Designing a minibinder against ComK

The target is the competence protein ComK from Macrococcus, or possibly one domain of it. Its binding site combines a largely hydrophobic helical surface with a more polar stretch of strand and loops.

Target sequence: MLIGIVYNIINILTKEKVDMEKYIVNEKTMYIKAYRDGRSVLSEIGEYGRETFIFKKKPLHIIEDSLFFYHASYKARKISTKMIAEIYTKPPIIVQPGTQTYFFPTHSDRSNDMAWINVHYVNRFHAGEYYDTVVEFDDQSQVSFPVTTYTFNTQYLHGIKLEYCVRAKALKQEMYTQEAVHFDKCRANLFEMLAMYALLEKKV

Starting binder sequence: NEEIRELIRLLRRESRIADRIFERRLQRFLRIMAALKNDGDNSGEDNERRALAHFHRFNRFRRRYLRHARFLKEQIEYWEEQLQ

Modelled complex:
Amino acid sequence: MLIGIVYNIINILTKEKVDMEKYIVNEKTMYIKAYRDGRSVLSEIGEYGRETFIFKKKPLHIIEDSLFFYHASYKARKISTKMIAEIYTKPPIIVQPGTQTYFFPTHSDRSNDMAWINVHYVNRFHAGEYYDTVVEFDDQSQVSFPVTTYTFNTQYLHGIKLEYCVRAKALKQEMYTQEAVHFDKCRANLFEMLAMYALLEKKV
Amino acid sequence: NEEIRELIRLLRRESRIADRIFERRLQRFLRIMAALKNDGDNSGEDNERRALAHFHRFNRFRRRYLRHARFLKEQIEYWEEQLQ
Repeated sequence: MLIGIVYNIINILTKEKVDMEKYIVNEKTMYIKAYRDGRSVLSEIGEYGRETFIFKKKPLHIIEDSLFFYHASYKARKISTKMIAEIYTKPPIIVQPGTQTYFFPTHSDRSNDMAWINVHYVNRFHAGEYYDTVVEFDDQSQVSFPVTTYTFNTQYLHGIKLEYCVRAKALKQEMYTQEAVHFDKCRANLFEMLAMYALLEKKV
Repeated sequence: NEEIRELIRLLRRESRIADRIFERRLQRFLRIMAALKNDGDNSGEDNERRALAHFHRFNRFRRRYLRHARFLKEQIEYWEEQLQ
């Protein structure tokens, strides 16, 4: 009798755990877009070269789950971005260091319209009809986001800046010399930052 | 094994051609950024707008190049393993 009750509880808990799936952001993840289903906020997920699908967690939760999978936290990543790149509002994050997982948010954490977009898949973008931005990704898919093109460009460049700052700091540490360039290049003007970003892959 | 070696030679040639084209486009982009940084004839906002347009155009090309270069590298490594 007690054994039967325990077994039933274990089966319920096991069944519940199997039903609680997680989506983990990876190098093929292009975007995580808010998708409204009645009162619920879910996510439309775009992966490079795959048909989009709906996942039953909102975009911020997917980011949080992914960071926990990689032994980090969203709070820690935001602090890291502020320290490394001096981006204080709607900061971008790296999900898995050493990979192409630099994601920027379109909105604040409080917004139900928030999307997370991988910098490395944004091919081009333009203003849509109603203060939105239509993004073409590297697989030629086109997706609209409810954010102005001005704000989208600002957030995109924050993602570019974060990647530059992270990778420039890593290069400085590898040099091991006192006379390596002072890597306060995160304060470089726009022209210098874009030029240095373009050079990041030259050595590969 | 000789067919595999020839395939590797072709892949390496494609890689060198792609790298040469990328280097030329990169140097052109860098010259444009330097020119816009030093341009006193136009407003700072106009020069930043121009820089962003050039960057988006160059960065689209750069991303395509990086994917192609990664594909070629992976193919070369795969076929080199087959020789062993």

The binder has two helices and 84 residues, so any residue numbered above 100 here is the target's. All structures and binding effects come from computation, not experiment. Each mutant is made from the reference, the best design so far, and compared with it.

1. The binder's Arg62, in helix 2, lies against the target's Tyr197 and hydrogen-bonds to its backbone, close to the like-charged Arg167. Would Arg62Val strengthen the binder's grip? Prediction: No, it weakens the grip greatly. No reliable bound arrangement emerges, which suggests that arginine's reach and hydrogen bonding outweigh any repulsion.

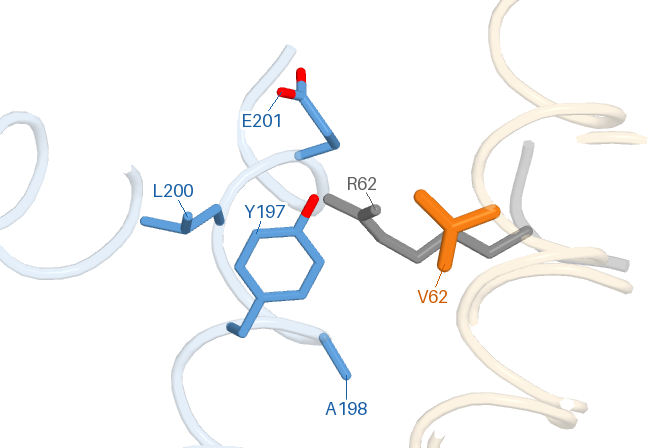
Arg62Val is shown with the old side chain in gray, the new in orange, and the target's Tyr197, Ala198, Leu200 and Glu201 in blue. The close-ups each come from a single predicted structure, whose polar contacts are dashed; only those that persist from model to model count as bonds in the text.

2. Met33, in helix 1, rests on the target's Leu194, while Gly44, in helix 2, has no steady partner. What does Met33Ile/Gly44Leu do to binding? Prediction: It strengthens binding, and this mutant becomes the reference. Both new side chains meet Phe191. Covering that hydrophobic ring probably helps, though neither change can be credited alone.

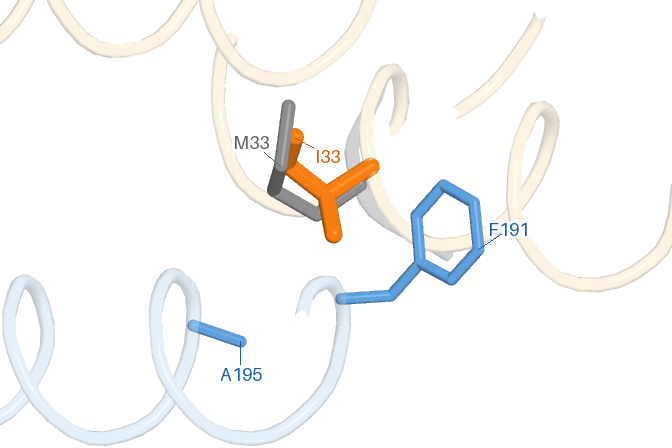
Met33Ile is shown beside the target's Phe191 and Ala195.

3. Phe22, in helix 1, now touches the target's Glu201. If we introduce Phe22Tyr, should we expect the binder to improve? Prediction: No, expect a decline. The tyrosine only grazes Ala198. Elsewhere some contacts form and others vanish, leaving no clear cause.

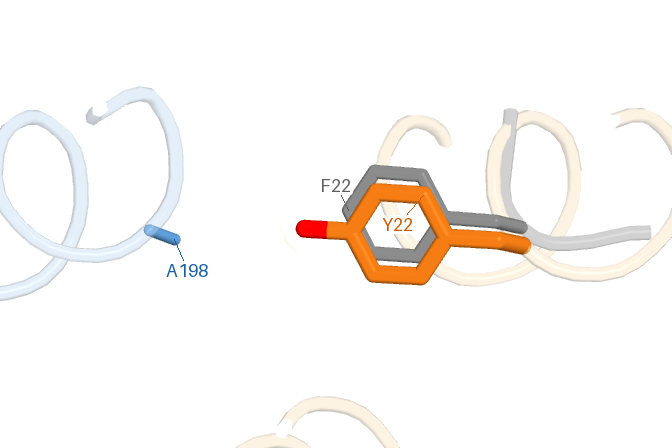
Phe22Tyr is shown with the target's Ala198.

4. Asn59, in helix 2, brushes the target's Tyr156 and Tyr197. Would Asn59Val tighten the grip? Prediction: No, it loosens it severely. The mutant finds no convincing placement. A branched, nonpolar side chain may fit poorly here, but such light contacts hardly explain so large a loss.

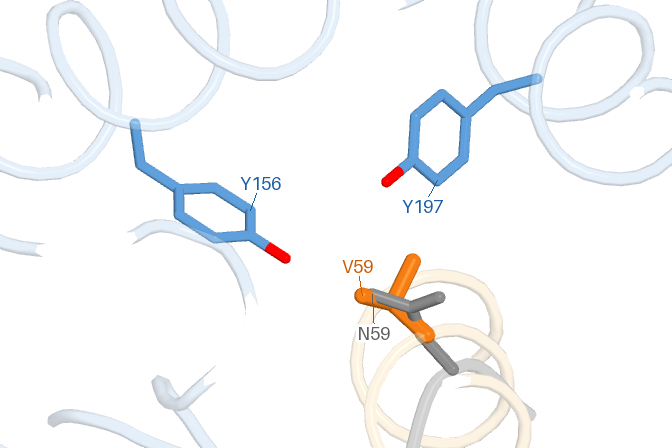
Asn59Val is shown with the target's Tyr156 and Tyr197.

5. Return to Phe22, lying against the target's Glu201. What does Phe22Leu do to binding? Prediction: It weakens binding sharply. The binder cannot be placed with confidence. Perhaps leucine is a poor substitute for a flat ring, although tyrosine shows that a ring alone is not enough.

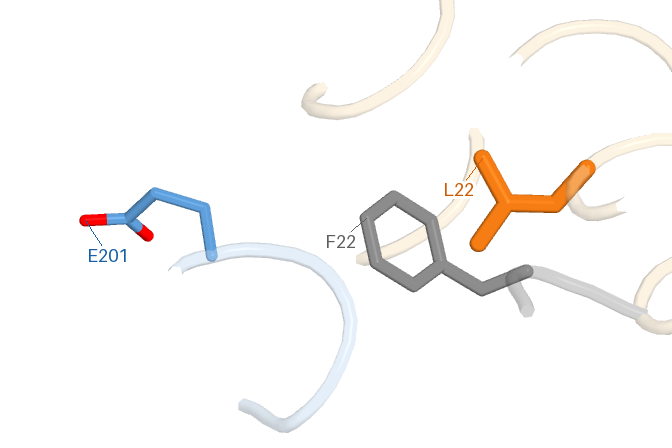
Phe22Leu is shown with the target's Glu201.

6. His56, in helix 2, sits against the target's Phe125 and Tyr156. If we introduce His56Tyr, should we expect improvement? Prediction: Yes, improvement is expected, and this becomes the reference. Tyr56 keeps both aromatic neighbors and hydrogen-bonds to Asn153, while the binder's Asn59 gains a hydrogen bond to Tyr156. Tyrosine seems to suit this mixed patch by offering both a ring and a far-reaching hydroxyl.

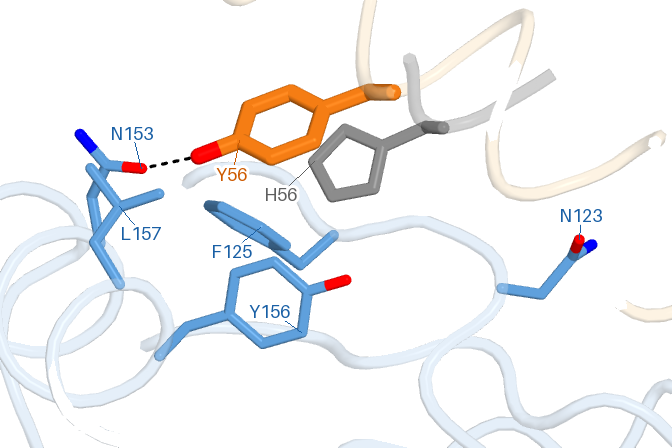
His56Tyr is shown among the target's Phe125, Asn153 and Tyr156.

7. Lys37, in helix 1, leans on the target's Phe191 and forms a salt bridge with Glu192. Would Lys37Asn strengthen the binder's hold? Prediction: No, it weakens the hold. Asparagine still touches Phe191 and hydrogen-bonds to Asn189, but that neutral bond apparently cannot replace the charge pair.

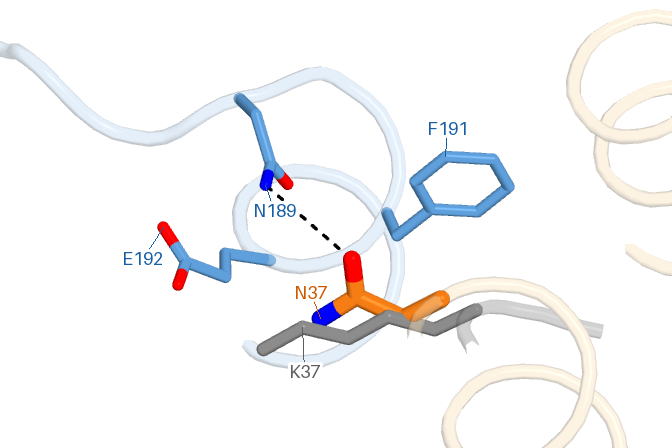
Lys37Asn is shown with the target's Asn189, Phe191 and Glu192.

8. Arg62 now lies along the target's Tyr197 and Glu201, still near Arg167. What does Arg62Ser do to binding? Prediction: It weakens binding greatly. No dependable complex results. Since a small polar residue fails as a small nonpolar one does, the position probably needs arginine's length, its charged tip, or both.

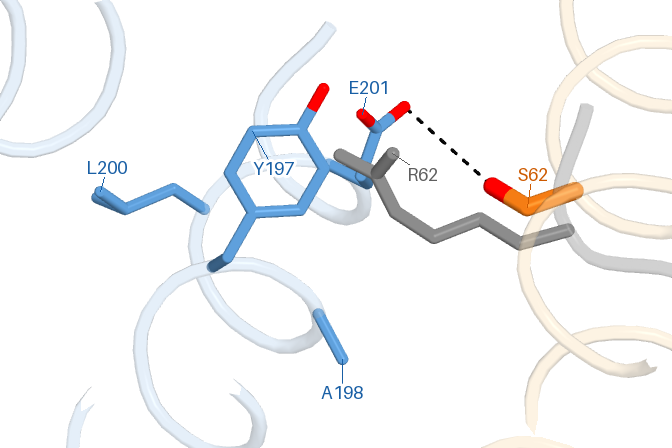
Arg62Ser is shown with the target's Tyr197, Ala198, Leu200 and Glu201.

9. Ile33 contacts the target's Phe191. If we introduce Ile33Leu, should the binder improve? Prediction: No, expect no meaningful change, so the reference keeps isoleucine. Leucine meets Leu194 and Ala195 instead, and the binder's Asn47 loses touch with Phe191. This looks like an even trade in packing.

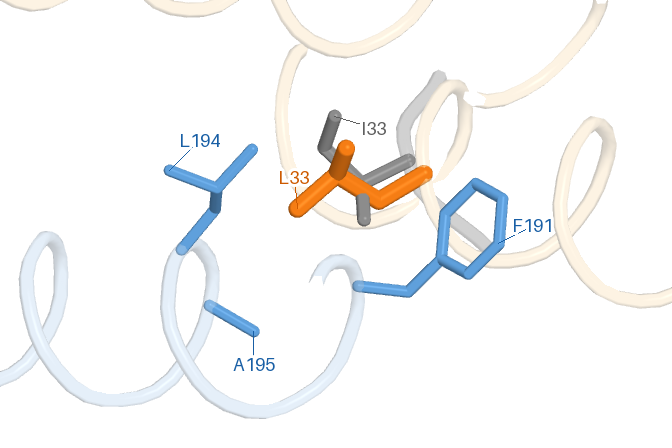
Ile33Leu is shown beside the target's Phe191, Leu194 and Ala195.

10. In the current reference, Phe22 has no lasting target contact, and Asn59 hydrogen-bonds to the target's Tyr156. Would Phe22Met/Asn59Val strengthen the grip? Prediction: No, the grip is far weaker. The binder's placement is uncertain. Valine is a plausible culprit, given its earlier effect alone, but methionine may contribute.

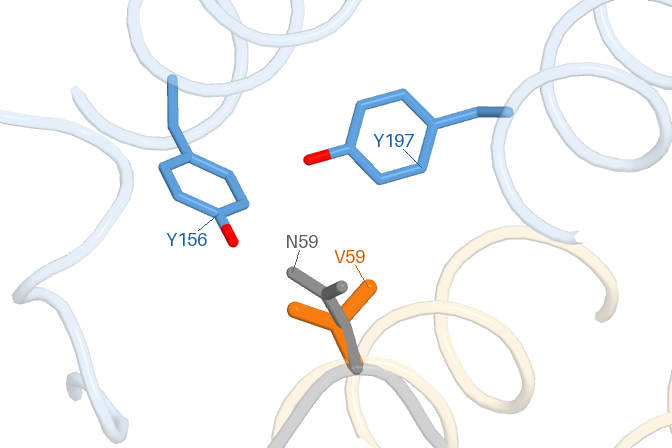
Asn59Val is shown near the target's Tyr156 and Tyr197.

11. Lys37 touches the target's Phe191 and pairs with Glu192, while Arg67, in helix 2, forms a salt bridge with Asp138. What does Lys37His/Arg67Leu do to binding? Prediction: It weakens binding severely. His37 keeps Phe191 and hydrogen-bonds to Asn189, but Leu67 finds no stable partner. Losing salt bridges at both ends of the interface is the likely cost.

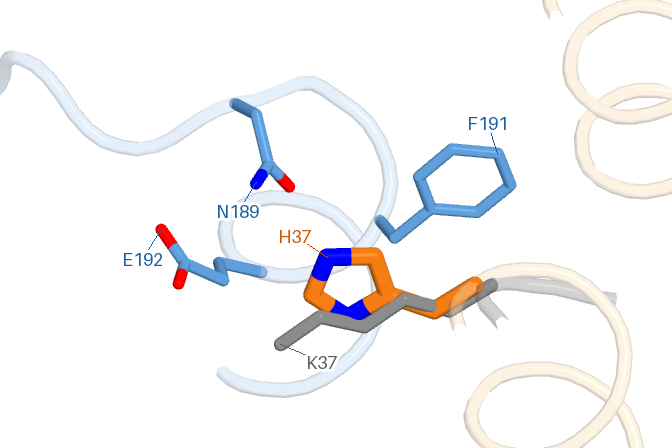
Lys37His is shown with the target's Asn189, Phe191 and Glu192.

12. Ile33 and Ala51 meet the target's Phe191 from different helices. If we introduce Ile33Phe/Ala51Phe, should we expect a better binder? Prediction: No, expect a steep decline. No trustworthy binding position appears. Two added rings may crowd the space that Phe191 occupies, or push the binder's helices apart.

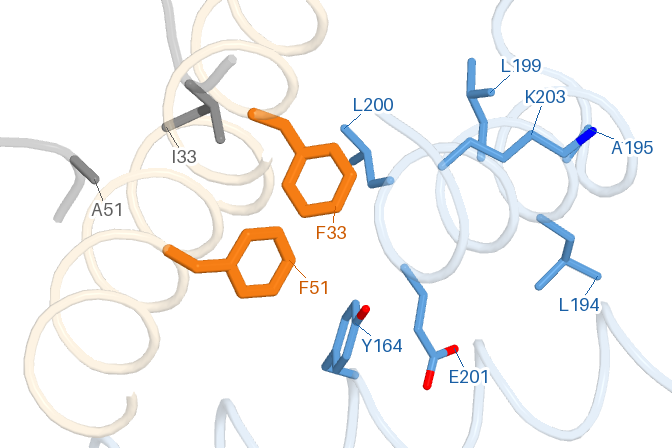
Ile33Phe/Ala51Phe is shown with target residues including Tyr164, Leu194, Ala195 and Leu199.

13. Phe22 still lacks a steady partner, while Leu52, in helix 2, nestles against the target's Leu157, Leu190 and Leu194. Would Phe22His/Leu52Gln tighten the binder's hold? Prediction: Yes, it strengthens binding, and both changes enter the reference. Gln52 keeps Leu157 and Leu190 and adds a hydrogen bond to Asn153, while His22 makes no steady contact. The binder's Arg62 gains a hydrogen bond to the Tyr197 backbone, and Asn59 loses its bond to Tyr156. Glutamine plausibly suits this border between nonpolar and polar surface, but its effect cannot be separated from histidine's.

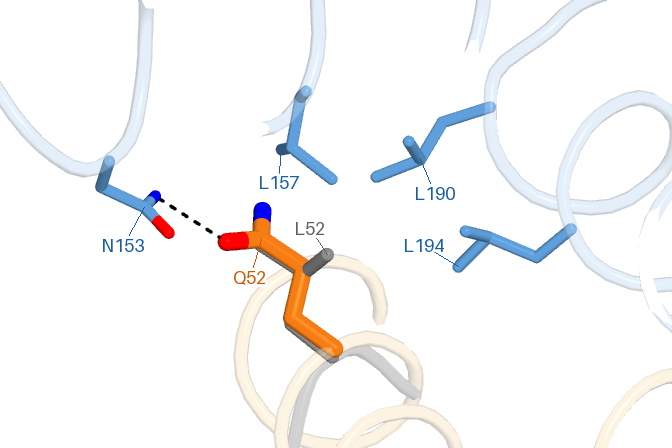
Leu52Gln is shown among the target's Asn153, Leu157, Leu190 and Leu194.

14. Leu36 and Lys37, neighbors in helix 1, both touch the target's Phe191, and the lysine pairs with Glu192. What does Leu36Met/Lys37Tyr do to binding? Prediction: It weakens binding greatly. The modelled complex is too uncertain to read contacts from. Tyrosine cannot supply the salt bridge, and its bulk may add to the trouble.

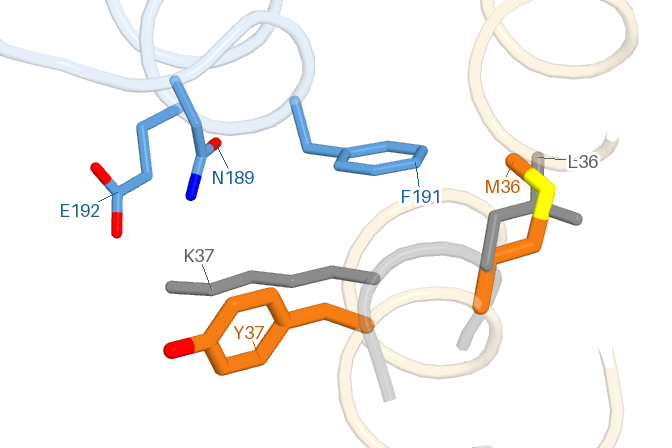
Leu36Met/Lys37Tyr is shown with the target's Asn189, Phe191 and Glu192.

15. Phe29, in helix 1, covers the target's Leu194 and Ala198, and Glu48, in helix 2, lies against Leu190 and Phe191. If we introduce Phe29Ile/Glu48Ile, should we expect improvement? Prediction: No, expect a large decline. Ile48 keeps the same partners, but Ile29 has no steady contact, the binder shifts, and Arg62 loses its bond to the Tyr197 backbone. Isoleucine may be too short to stand in for the ring at 29, though either change could cause the shift.

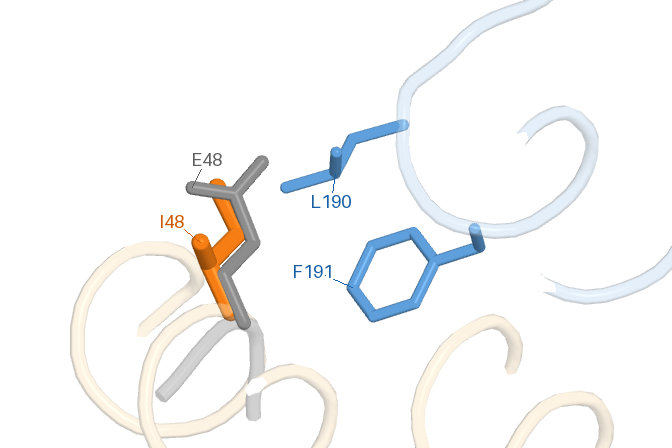
Glu48Ile is shown beside the target's Leu190 and Phe191.

16. Take the same pair, Phe29 on the target's Leu194 and Ala198, and Glu48 on Leu190 and Phe191. Would Phe29Arg/Glu48Leu strengthen the grip? Prediction: No, it weakens the grip drastically. No credible docking emerges. A charge is probably unwelcome on that hydrophobic patch, but both mutants of this pair also remove Glu48, which may matter in itself.

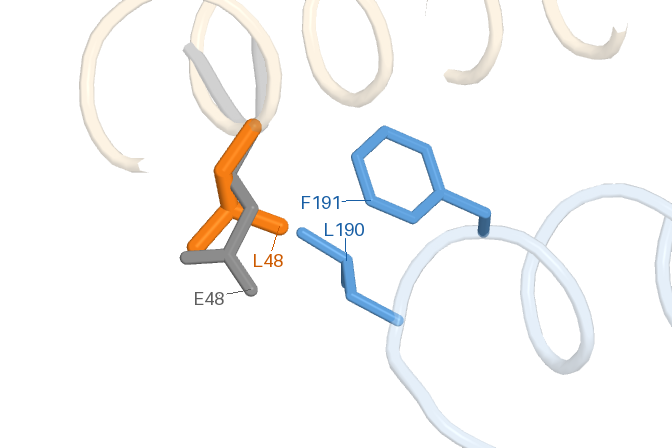
Glu48Leu is shown with the target's Leu190 and Phe191.

17. Leu36 and Lys37 flank the target's Phe191, with the lysine also bridging to Glu192. What does Leu36Met/Lys37Met do to binding? Prediction: It weakens binding sharply. Both methionines reach Phe191, but the contact with Glu192 is gone. Methionine resembles lysine in shape without its charge, so this again points to the salt bridge, although Leu36Met may share the blame.

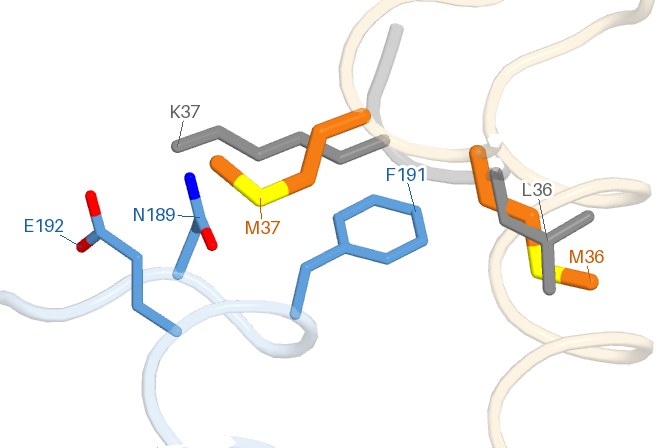
Leu36Met/Lys37Met is shown with the target's Asn189, Phe191 and Glu192.

The best design in the series is mutant 13, which carries Phe22His/Met33Ile/Gly44Leu/Leu52Gln/His56Tyr and is predicted to bind far better than the start, with a confidently modelled interface.

Final binder sequence: NEEIRELIRLLRRESRIADRIHERRLQRFLRIIAALKNDGDNSLEDNERRAQAHFYRFNRFRRRYLRHARFLKEQIEYWEEQLQ

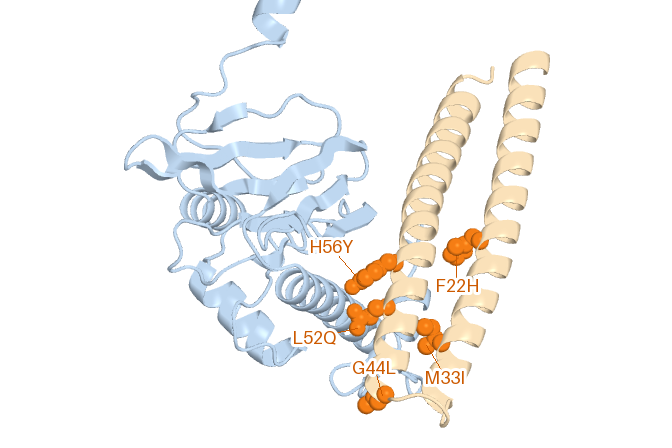
The final complex is shown with the target in pale blue, the binder in pale orange, and the side chains that differ from the start as orange spheres.

So what does ComK want from a binder? The predictions favor a snug, mostly aliphatic cradle around the target's Phe191, built from the binder's Ile33, Leu36, Leu44 and small Ala51, with leucine about as good at 33. Beside it, Phe29 covers Leu194 and Ala198. Leu26, Leu30, Phe55 and Phe58 extend that hydrophobic face, though no mutant tests them. Where the target turns polar at Asn153, the favored side chains both pack and hydrogen-bond: Tyr56 and, less certainly, Gln52.

The predictions also favor long, positive side chains: Lys37 for the target's Glu192, Arg62 for the backbone around Tyr197, and probably Arg67 for Asp138. They argue against shortening Arg62, removing the charge at 37, placing valine at 59, or putting tyrosine or leucine at 22. They likewise disfavor adding rings at both 33 and 51, or replacing Phe29 and Glu48 together.